Interviewer: A valine ends the target's chain, at a site formed by helices and loops. The target is a carrier domain-containing protein, possibly just one domain of it, and the binder is an antibody Fv.

Target: MTKQELEAVLAEALRRIAPDVDVAEIDGDGDLRQEFDIDSIDFLNLITALGKRFSLPIPEEDYPRLRSFAAIVDYLGEKVV

Starting design: VH: QVQLQESGPGLVKPSETLSLTCTVSGFDGGFIIWHWVRQAPGKGLEWLGVIYDNGLITYNTPFTSRLTISVDTSKNQFSLKLSSVTAADTAVYYCARIVPGQGEHWGQGTLVTVSS VL: EIVLTQSPDFQSVTPKEKVTITCRASQSLDSWLHWYQQKPDQSPKLLIKHGSTLQSGIPSRFSGSGSGTDFTLTINSLEAEDAATYYCQQIYSSPLTFGQGTKLEIK

Backbone model:
């Protein structure tokens, strides 16, 4: 997948957790949990859903890399491109 | 372990349709990203298109009117059809698959010659 | 469509020397660029993902650097088996595009 395609997938998955997300207003480097007021369970559900979407095991040791929209897109690109 | 093999006619007449099949061996239970890439003799790599498991297909711009990519999941086959071929379509054709977390897998390539 | 221009097109190099190959993009890719090696009569082999991430099984003499529009593949001490054609590829947006290739030969 290209960067642009992965951004679209992540935005859709994020909207399922936080339905009021405005994709044009996402701070790519911002902490997702603070930016969208999502809790640790919602964050884990997001990561789990991405793992299932791509048949990709995402180990807990990688979770610190998954704090921002841009960081998650880069992580997915590293694994699926 | 996943392996890919291209198959099809090695010789195609001008104006006809080039048809290739990529067969996957080994179990393949996951997200599917399939690419076709070609390389004319002595030339560089040229991306042709991709298909995803959600059915989305993207073609390289020069091929949008001539190229058809499809998947038959029941046969683990990925196919390419290129219509109205000319000598410029003579190339080695590769199929490639990206397996998340395992990297990418390429077929060995198959030469297709377009000649009368 | 994003155009990738590699330099040089061809280079003849002595073993153990440092080799630098560049790839310039027609627009910013951030770091969404891959490097491939292709030996004669073989399929391409991925060396570097995302500008700098060395792939498993690739010798550590290979490295990638750069971001934005200017990227570099470096071979710090060339081995005879590194004689090949090298390609950059952008995965920033469709259509995917390759550089024209850089052929390395051993003197």
């Amino acid at each position: 997948m290209t960067k642009q395609e992965l951004e679209a997938v992540l935005a859709e998955a994020l909207r399922r957790i936080a339905p009021d997300v405005d994709v044009a207003e996402i701070d790519g480097d911002g902490d997702l949990r603070q930016e969208f007021d999502i809790d640790s369970i919602d964050f884990l559900n997001l990561i789990t859903a991405l793992g299932k979407r791509f048949s990709l095991p995402i180990p807990e040791e990688d979770y610190p890399r998954l704090r921002s929209f841009a960081a998650i897109v880069d992580y997915l690109g590293e694994k699926v491109v | 372990q996943v392996q890919l093999q291209e198959s099809g006619p090695g010789l195609v007449k001008p104006s006809e349709t080039l048809s290739l099949t990529c067969t996957v061996s080994g179990f393949d239970g996951g997200f599917i990203i399939w690419h076709w890439v070609r390389q004319a003799p002595g030339k560089g790599l040229e991306w042709l298109g991709v298909i995803y498991d959600n059915g989305l297909i993207t073609y390289n711009t020069p091929f949008t009117s001539r190229l058809t990519i499809s998947v038959d999941t029941s046969k683990n086959q990925f196919s390419l059809k290129l219509s109205s071929v000319t000598a410029a379509d003579t190339a080695v054709y590769y199929c490639a698959r990206i397996v998340p977390g395992q990297g990418e897998h390429w077929g060995q390539g198959t030469l297709v010659t377009v000649s009368s | 469509e994003i155009v990738l221009t590699q330099s040089p097109d061809f280079q003849s190099v002595t073993p153990k020397e440092k080799v630098t190959i560049t790839c310039r993009a027609s627009q910013s890719l951030d770091s969404w660029l891959h490097w491939y090696q292709q030996k004669p009569d073989q399929s391409p082999k991925l060396l570097i993902k995302h500008g700098s991430t060395l792939q498993s099984g690739i010798p550590s003499r290979f490295s990638g650097s750069g971001s934005g529009t200017d990227f570099t593949l470096t071979i710090n001490s060339l081995e005879a088996e590194d004689a090949a054609t090298y390609y950059c590829q952008q995965i920033y947006s469709s259509p995917l595009t390759f550089g024209q290739g850089t052929k390395l030969e051993i003197k």

How does the antibody sit around that valine?

Designer: That is V81, touched by VH I98, VL H34 and VL I91. Nearby, VH P100 rests on F54, L56 and V80, while VL W32 lies across T2, K3, L6, V73 and G77. Binder residues carry VH or VL, and the others belong to the target. Numbering is sequential along each chain and follows no antibody scheme. All structures and outcomes here are computed predictions, untested by experiment.

Interviewer: What does VH E104P do?

Designer: This CDR-H3 glutamate has no stable contact with the target. The variant outperforms the starting design in silico and becomes the current lead. The proline lies against V81, although VL K49 loses its hydrogen bond to the E78 backbone. A compact nonpolar ring probably suits the valine's side chain better than an acid does.

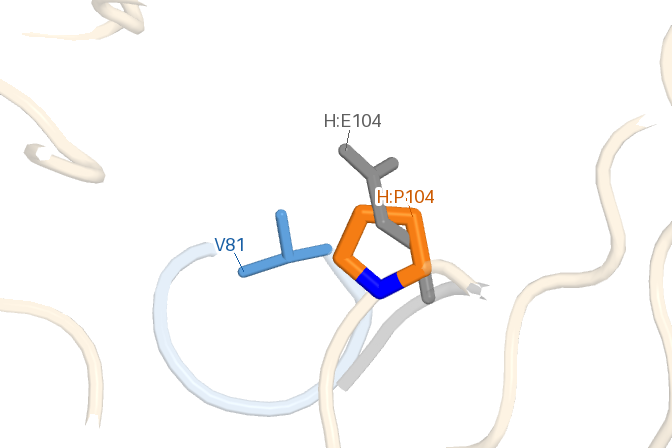
VH E104P beside target V81, with the old side chain gray, the new one orange and the target blue. Here and below, any dashes link polar atoms that lie close in one sampled model; the text follows the consensus of the predictions, so the two can differ.

Interviewer: And VH Y52V/VL W32R?

Designer: VH Y52, in CDR-H2, touches M1 and hydrogen-bonds to E5. VL W32, in CDR-L1, adds a hydrogen bond with D74 to its broad packing. The pair scores far below the current lead. No reliable pose emerges, so the new contacts are unknown. Removing two aromatic rings plausibly strips away much of the packing, but their effects can't be separated.

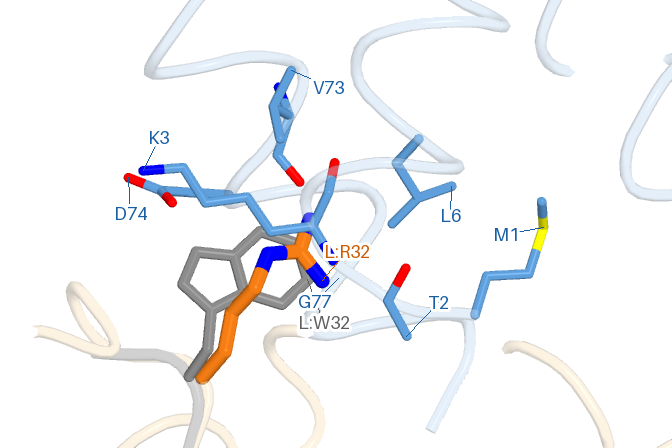
VL W32R, overlaid on the earlier pose, with target T2, K3, L6, V73, D74 and G77.

Interviewer: How about VL H50Y?

Designer: The CDR-L2 histidine hydrogen-bonds to D74 and touches E78. Tyrosine underperforms the current lead in silico. It finds no lasting contact, VL T53 loses a hydrogen bond to E78, and VH P100 leaves L56. The larger ring may fit poorly against this helix.

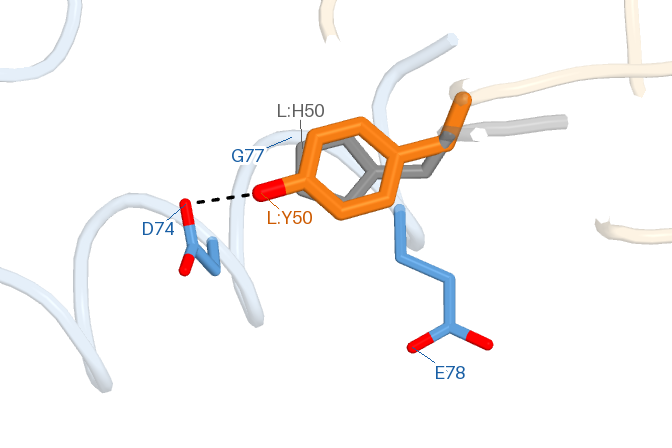
VL H50Y with target D74, G77 and E78.

Interviewer: What happens with VH P100L/VL Y92R?

Designer: VH P100, in CDR-H3, touches L56 and V80. VL Y92, in CDR-L3, lies against K3, and their backbones share a hydrogen bond. This variant scores below the current lead. Leucine adds contact with K79, and arginine keeps the backbone bond and adds one to Q4, but puts a positive charge near K3. Hydrogen bonds to S55 and D74 disappear elsewhere. Repulsion is a plausible cause, though neither substitution is isolated.

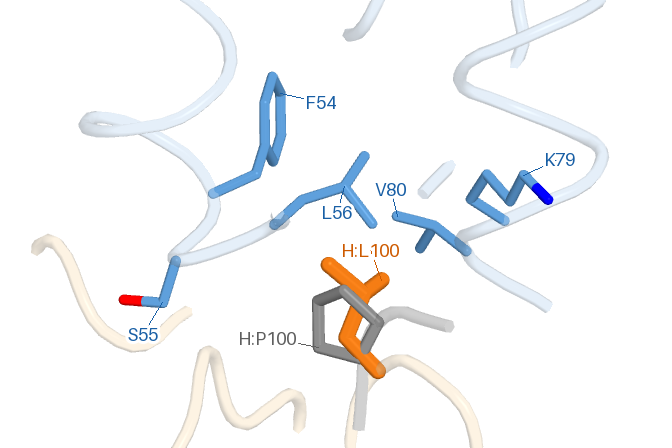
VH P100L with target F54, S55, L56, K79 and V80.

Interviewer: What about VH I98E?

Designer: This CDR-H3 isoleucine sits against V80 and V81. With glutamate, the design scores below the current lead. The acid hydrogen-bonds to the M1 backbone but gives up both valines, and VH P100 loses its packing too. The new bond probably can't repay the cost of placing a charge in a nonpolar patch.

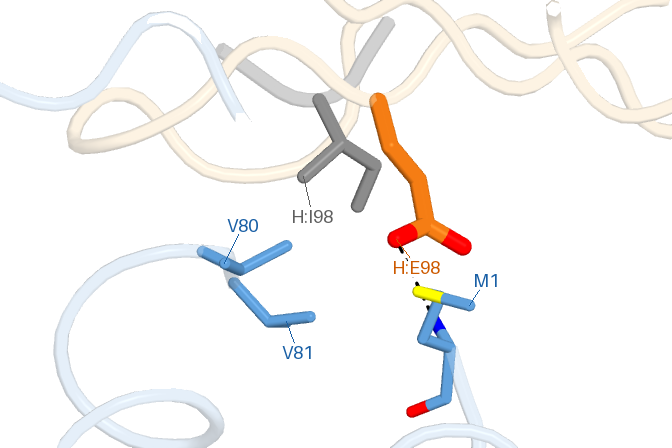
VH I98E with target M1, V80 and V81.

Interviewer: How does VH P100W/VL K49Y fare?

Designer: The proline touches L56 and V80, and the lysine, a framework residue, touches E78 and V81. Together the substitutions outperform the current lead in silico, and both are carried forward. Tryptophan reaches F54, L56, Y75, L76, K79 and V80, while tyrosine keeps the lysine's partners. Filling that largely hydrophobic patch seems to outweigh lost hydrogen bonds to S55, D74 and E78, though this pair alone can't assign the credit.

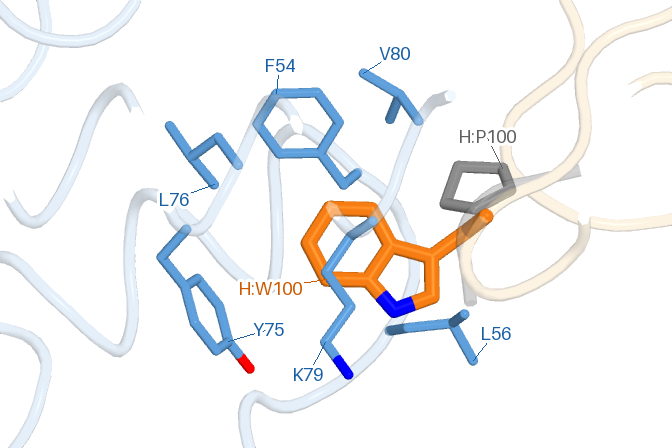
VH P100W with target F54, L56, Y75, L76, K79 and V80.

Interviewer: And VH I98E on this new background?

Designer: The isoleucine still touches V80 and V81. Again glutamate underperforms the current lead in silico. It bonds to the M1 backbone and this time retains V81, but loses V80, while VH W100 loses Y75. The same outcome on both backgrounds suggests a preference for a nonpolar side chain.

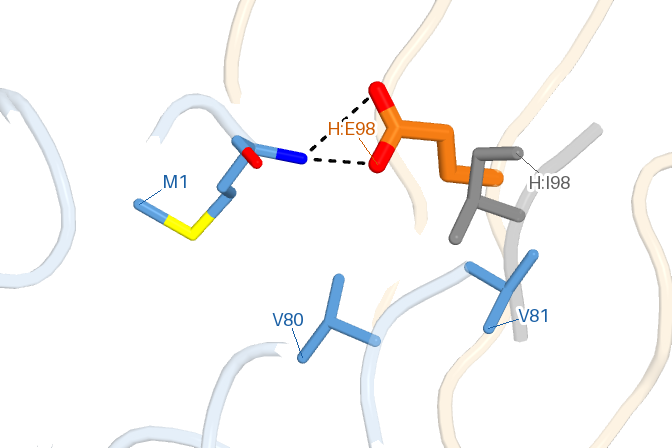
VH I98E beside target M1, V80 and V81.

Interviewer: What does VL H50W do?

Designer: In the current lead, the histidine rests on G77. The variant scores far below that lead. Tryptophan itself touches more, covering D74, G77 and E78, but VH F31 and VH I98 lose V80, and VH D53 loses its salt bridge to R53. As with tyrosine, extra bulk here may shift the target away from VH.

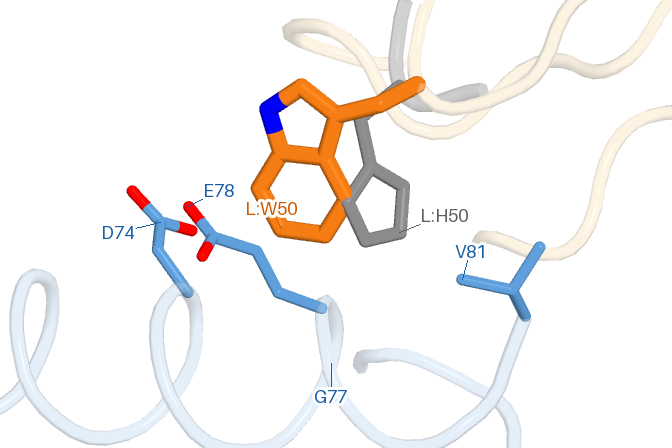
VL H50W with target D74, G77, E78 and V81.

Interviewer: How about VH G30E?

Designer: This CDR-H1 glycine only grazes S55. Glutamate scores above the current lead and is kept. It too just brushes S55, and VL H34 loses contact with V81, so the contacts don't explain the gain.

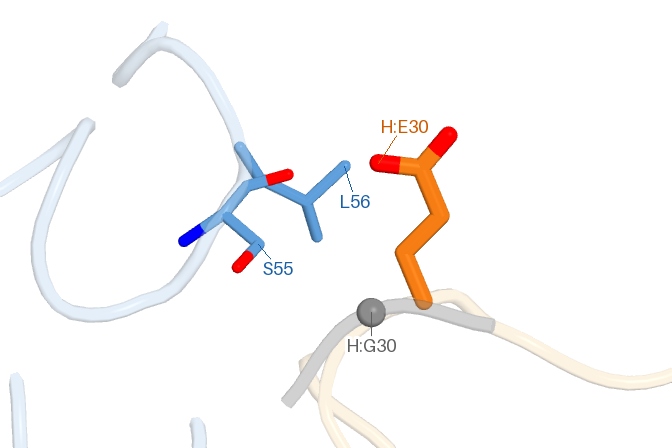
VH G30E with target S55 and L56.

Interviewer: What happens with VH I33V/VH D53E?

Designer: VH I33, in CDR-H1, leans on M1, and VH D53, in CDR-H2, pairs with R53. The variant underperforms the current lead in silico by a wide margin. Glutamate keeps the salt bridge, but valine scarcely reaches M1. VH F31 also loses F54 and V80, and VH P104 loses V81. Side-chain length may matter for seating the target, though either substitution could be responsible.

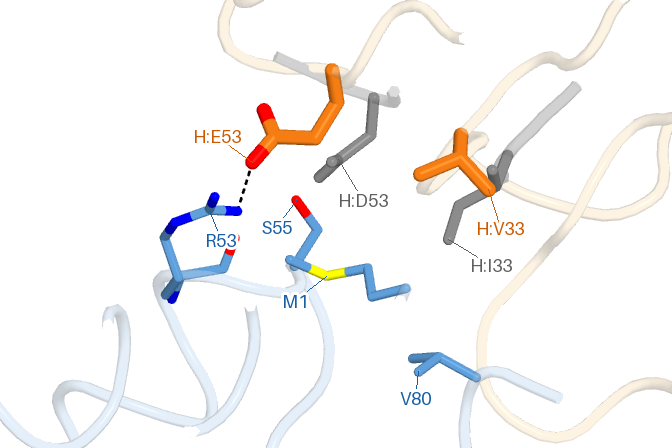
VH I33V/VH D53E with target M1, R53, S55 and V80.

Interviewer: And VH G101A/VL S94G?

Designer: VH G101, in CDR-H3, makes a backbone-to-backbone hydrogen bond with K79, while VL S94, in CDR-L3, skims T2. This pair lands far below the current lead. The K79 bond vanishes, VH W100 loses L76 and V80, and VH P104 loses V81. The new VL glycine only brushes T2 and Q4. CDR-H3 may need a shape that glycine allows, although added flexibility in CDR-L3 could contribute.

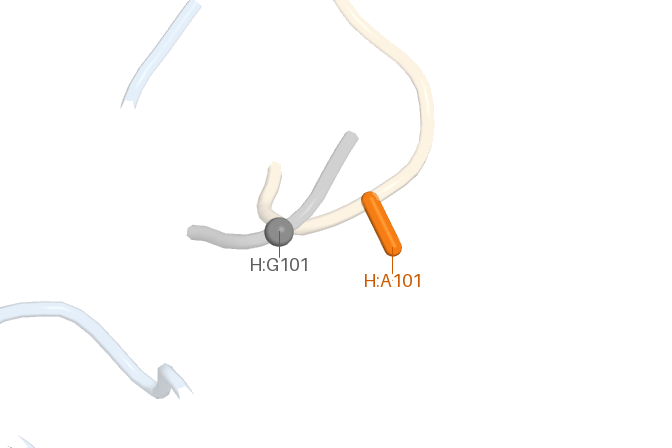
VH G101A, with the earlier binder overlaid on the new pose and no target residue near enough to draw.

Interviewer: What about VH D53N?

Designer: The aspartate forms the salt bridge with R53. Asparagine scores below the current lead. It trades that bridge for a hydrogen bond to S55. Since the two side chains are similar in size, the missing charge is the likely cause.

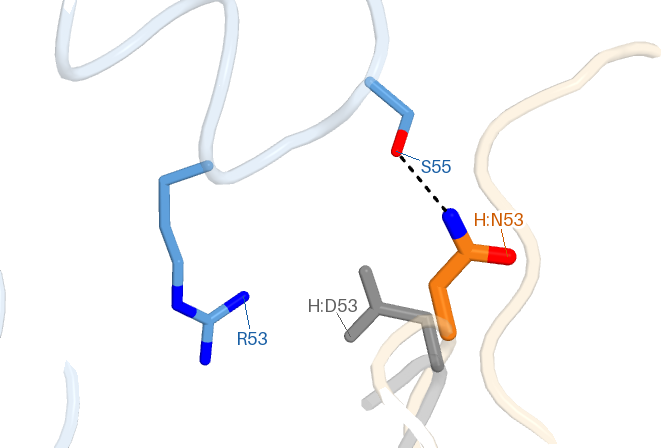
VH D53N with target R53 and S55.

Interviewer: How does VH W100P fare?

Designer: The tryptophan spans F54, L56, Y75, L76, K79 and V80. Restoring proline underperforms the current lead in silico. Of those partners only L56 and V80 remain, and VH P104 loses V81, although VL W32 regains its bond to D74. Because VL Y49 stays in place, this isolates a benefit from tryptophan, probably its wider hydrophobic coverage.

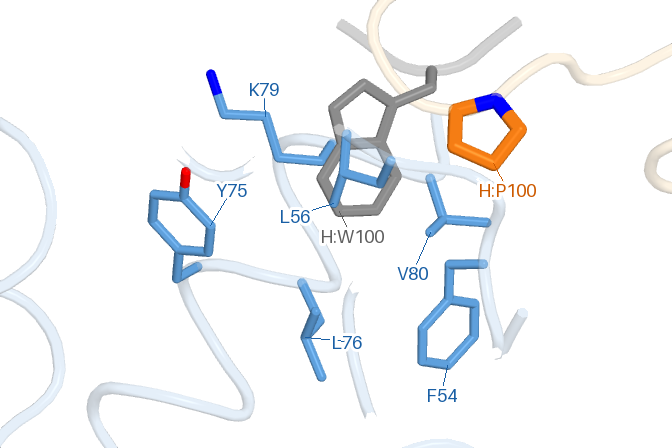
VH W100P with target F54, L56, Y75, L76, K79 and V80.

Interviewer: What does VH N54D do?

Designer: This CDR-H2 asparagine makes only glancing contact with R53. The variant scores below the current lead. Aspartate gains a salt bridge to R53, so the contacts don't account for the drop. One possibility is that a second acid beside VH D53 costs more than it returns.

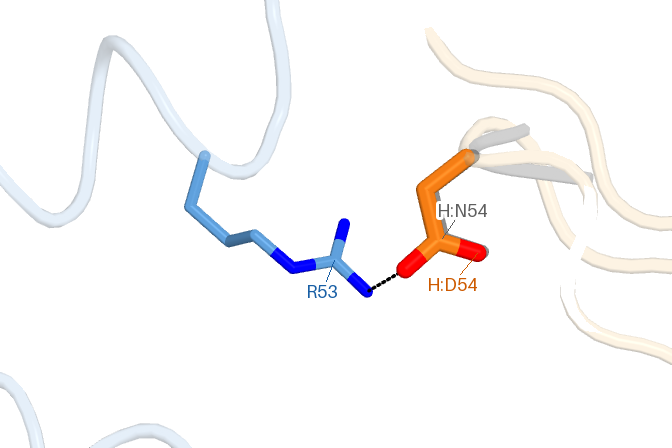
VH N54D with target R53.

Interviewer: And VH G101L/VL S93Q?

Designer: The glycine bonds to the K79 backbone, and VL S93, in CDR-L3, touches Q4. In silico, the pair greatly underperforms the current lead. Leucine keeps the backbone bond and lies against K79, and glutamine adds a hydrogen bond to Q4. Yet VH W100 loses L76 and VH P104 loses V81, as in the alanine variant. Any side chain at VH 101 may disturb the loop's packing, but neither variant changes that position alone.

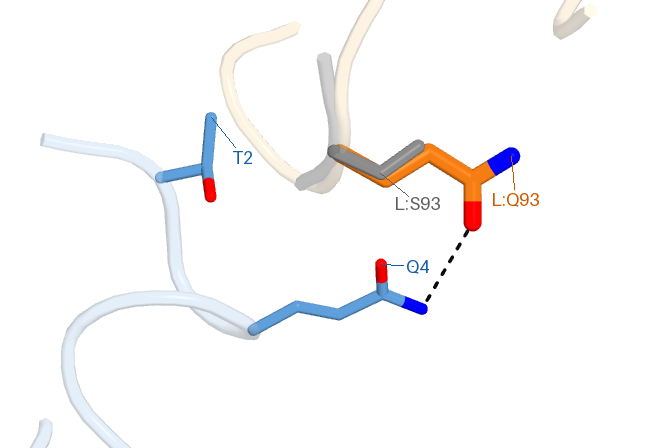
VL S93Q with target T2 and Q4.

Interviewer: Which design comes out best overall?

Designer: The one carrying VH G30E/VH P100W/VH E104P/VL K49Y. It scores far above the starting design, and its interface is predicted with confidence.

Its sequence: VH: QVQLQESGPGLVKPSETLSLTCTVSGFDGEFIIWHWVRQAPGKGLEWLGVIYDNGLITYNTPFTSRLTISVDTSKNQFSLKLSSVTAADTAVYYCARIVWGQGPHWGQGTLVTVSS VL: EIVLTQSPDFQSVTPKEKVTITCRASQSLDSWLHWYQQKPDQSPKLLIYHGSTLQSGIPSRFSGSGSGTDFTLTINSLEAEDAATYYCQQIYSSPLTFGQGTKLEIK

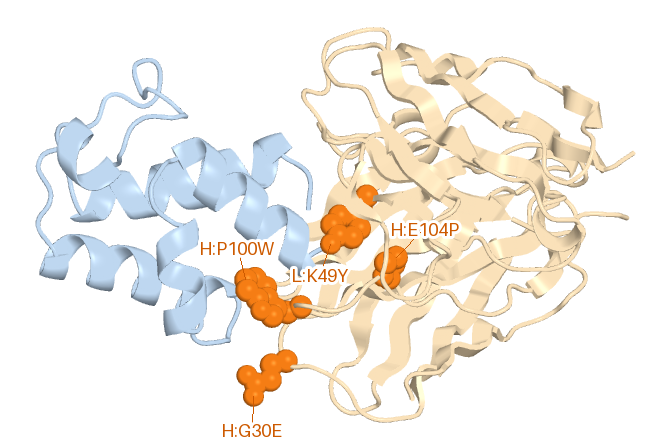
The whole complex, with the target pale blue, the binder pale orange and the side chains that differ from the start as orange spheres.

Interviewer: So what does this target want from a binder?

Designer: The predictions favor nonpolar packing from CDR-H3: tryptophan at VH 100 across the patch around F54, L56 and L76, isoleucine at VH 98 against V80 and V81, and proline at VH 104 on V81. Glycine at VH 101 appears to suit that loop as it bonds to the K79 backbone.

Around this core, the best model places aromatics at VH 31 on F54 and V80, VH 52 on M1 and E5, and VL 32 between the target's first residues and its last helix. VH I33 covers M1, VH D53 and VL D30 pair with R53 and K3 respectively, and the CDR-L3 backbone bonds to K3 and Q4. Glutamate at VH 30 is favored for no evident reason, and VL Y49 is never assessed alone.

The predictions argue against an acid at VH 98 or VH 54, a neutral amide at VH 53, and rings larger than histidine at VL 50. Paired substitutions add less certain warnings against replacing VH G101, removing the aromatics at VH 52 and VL 32, altering the lengths of VH 33 and VH 53, or putting a positive charge beside K3. An extra contact at one position often fails to compensate for packing lost elsewhere.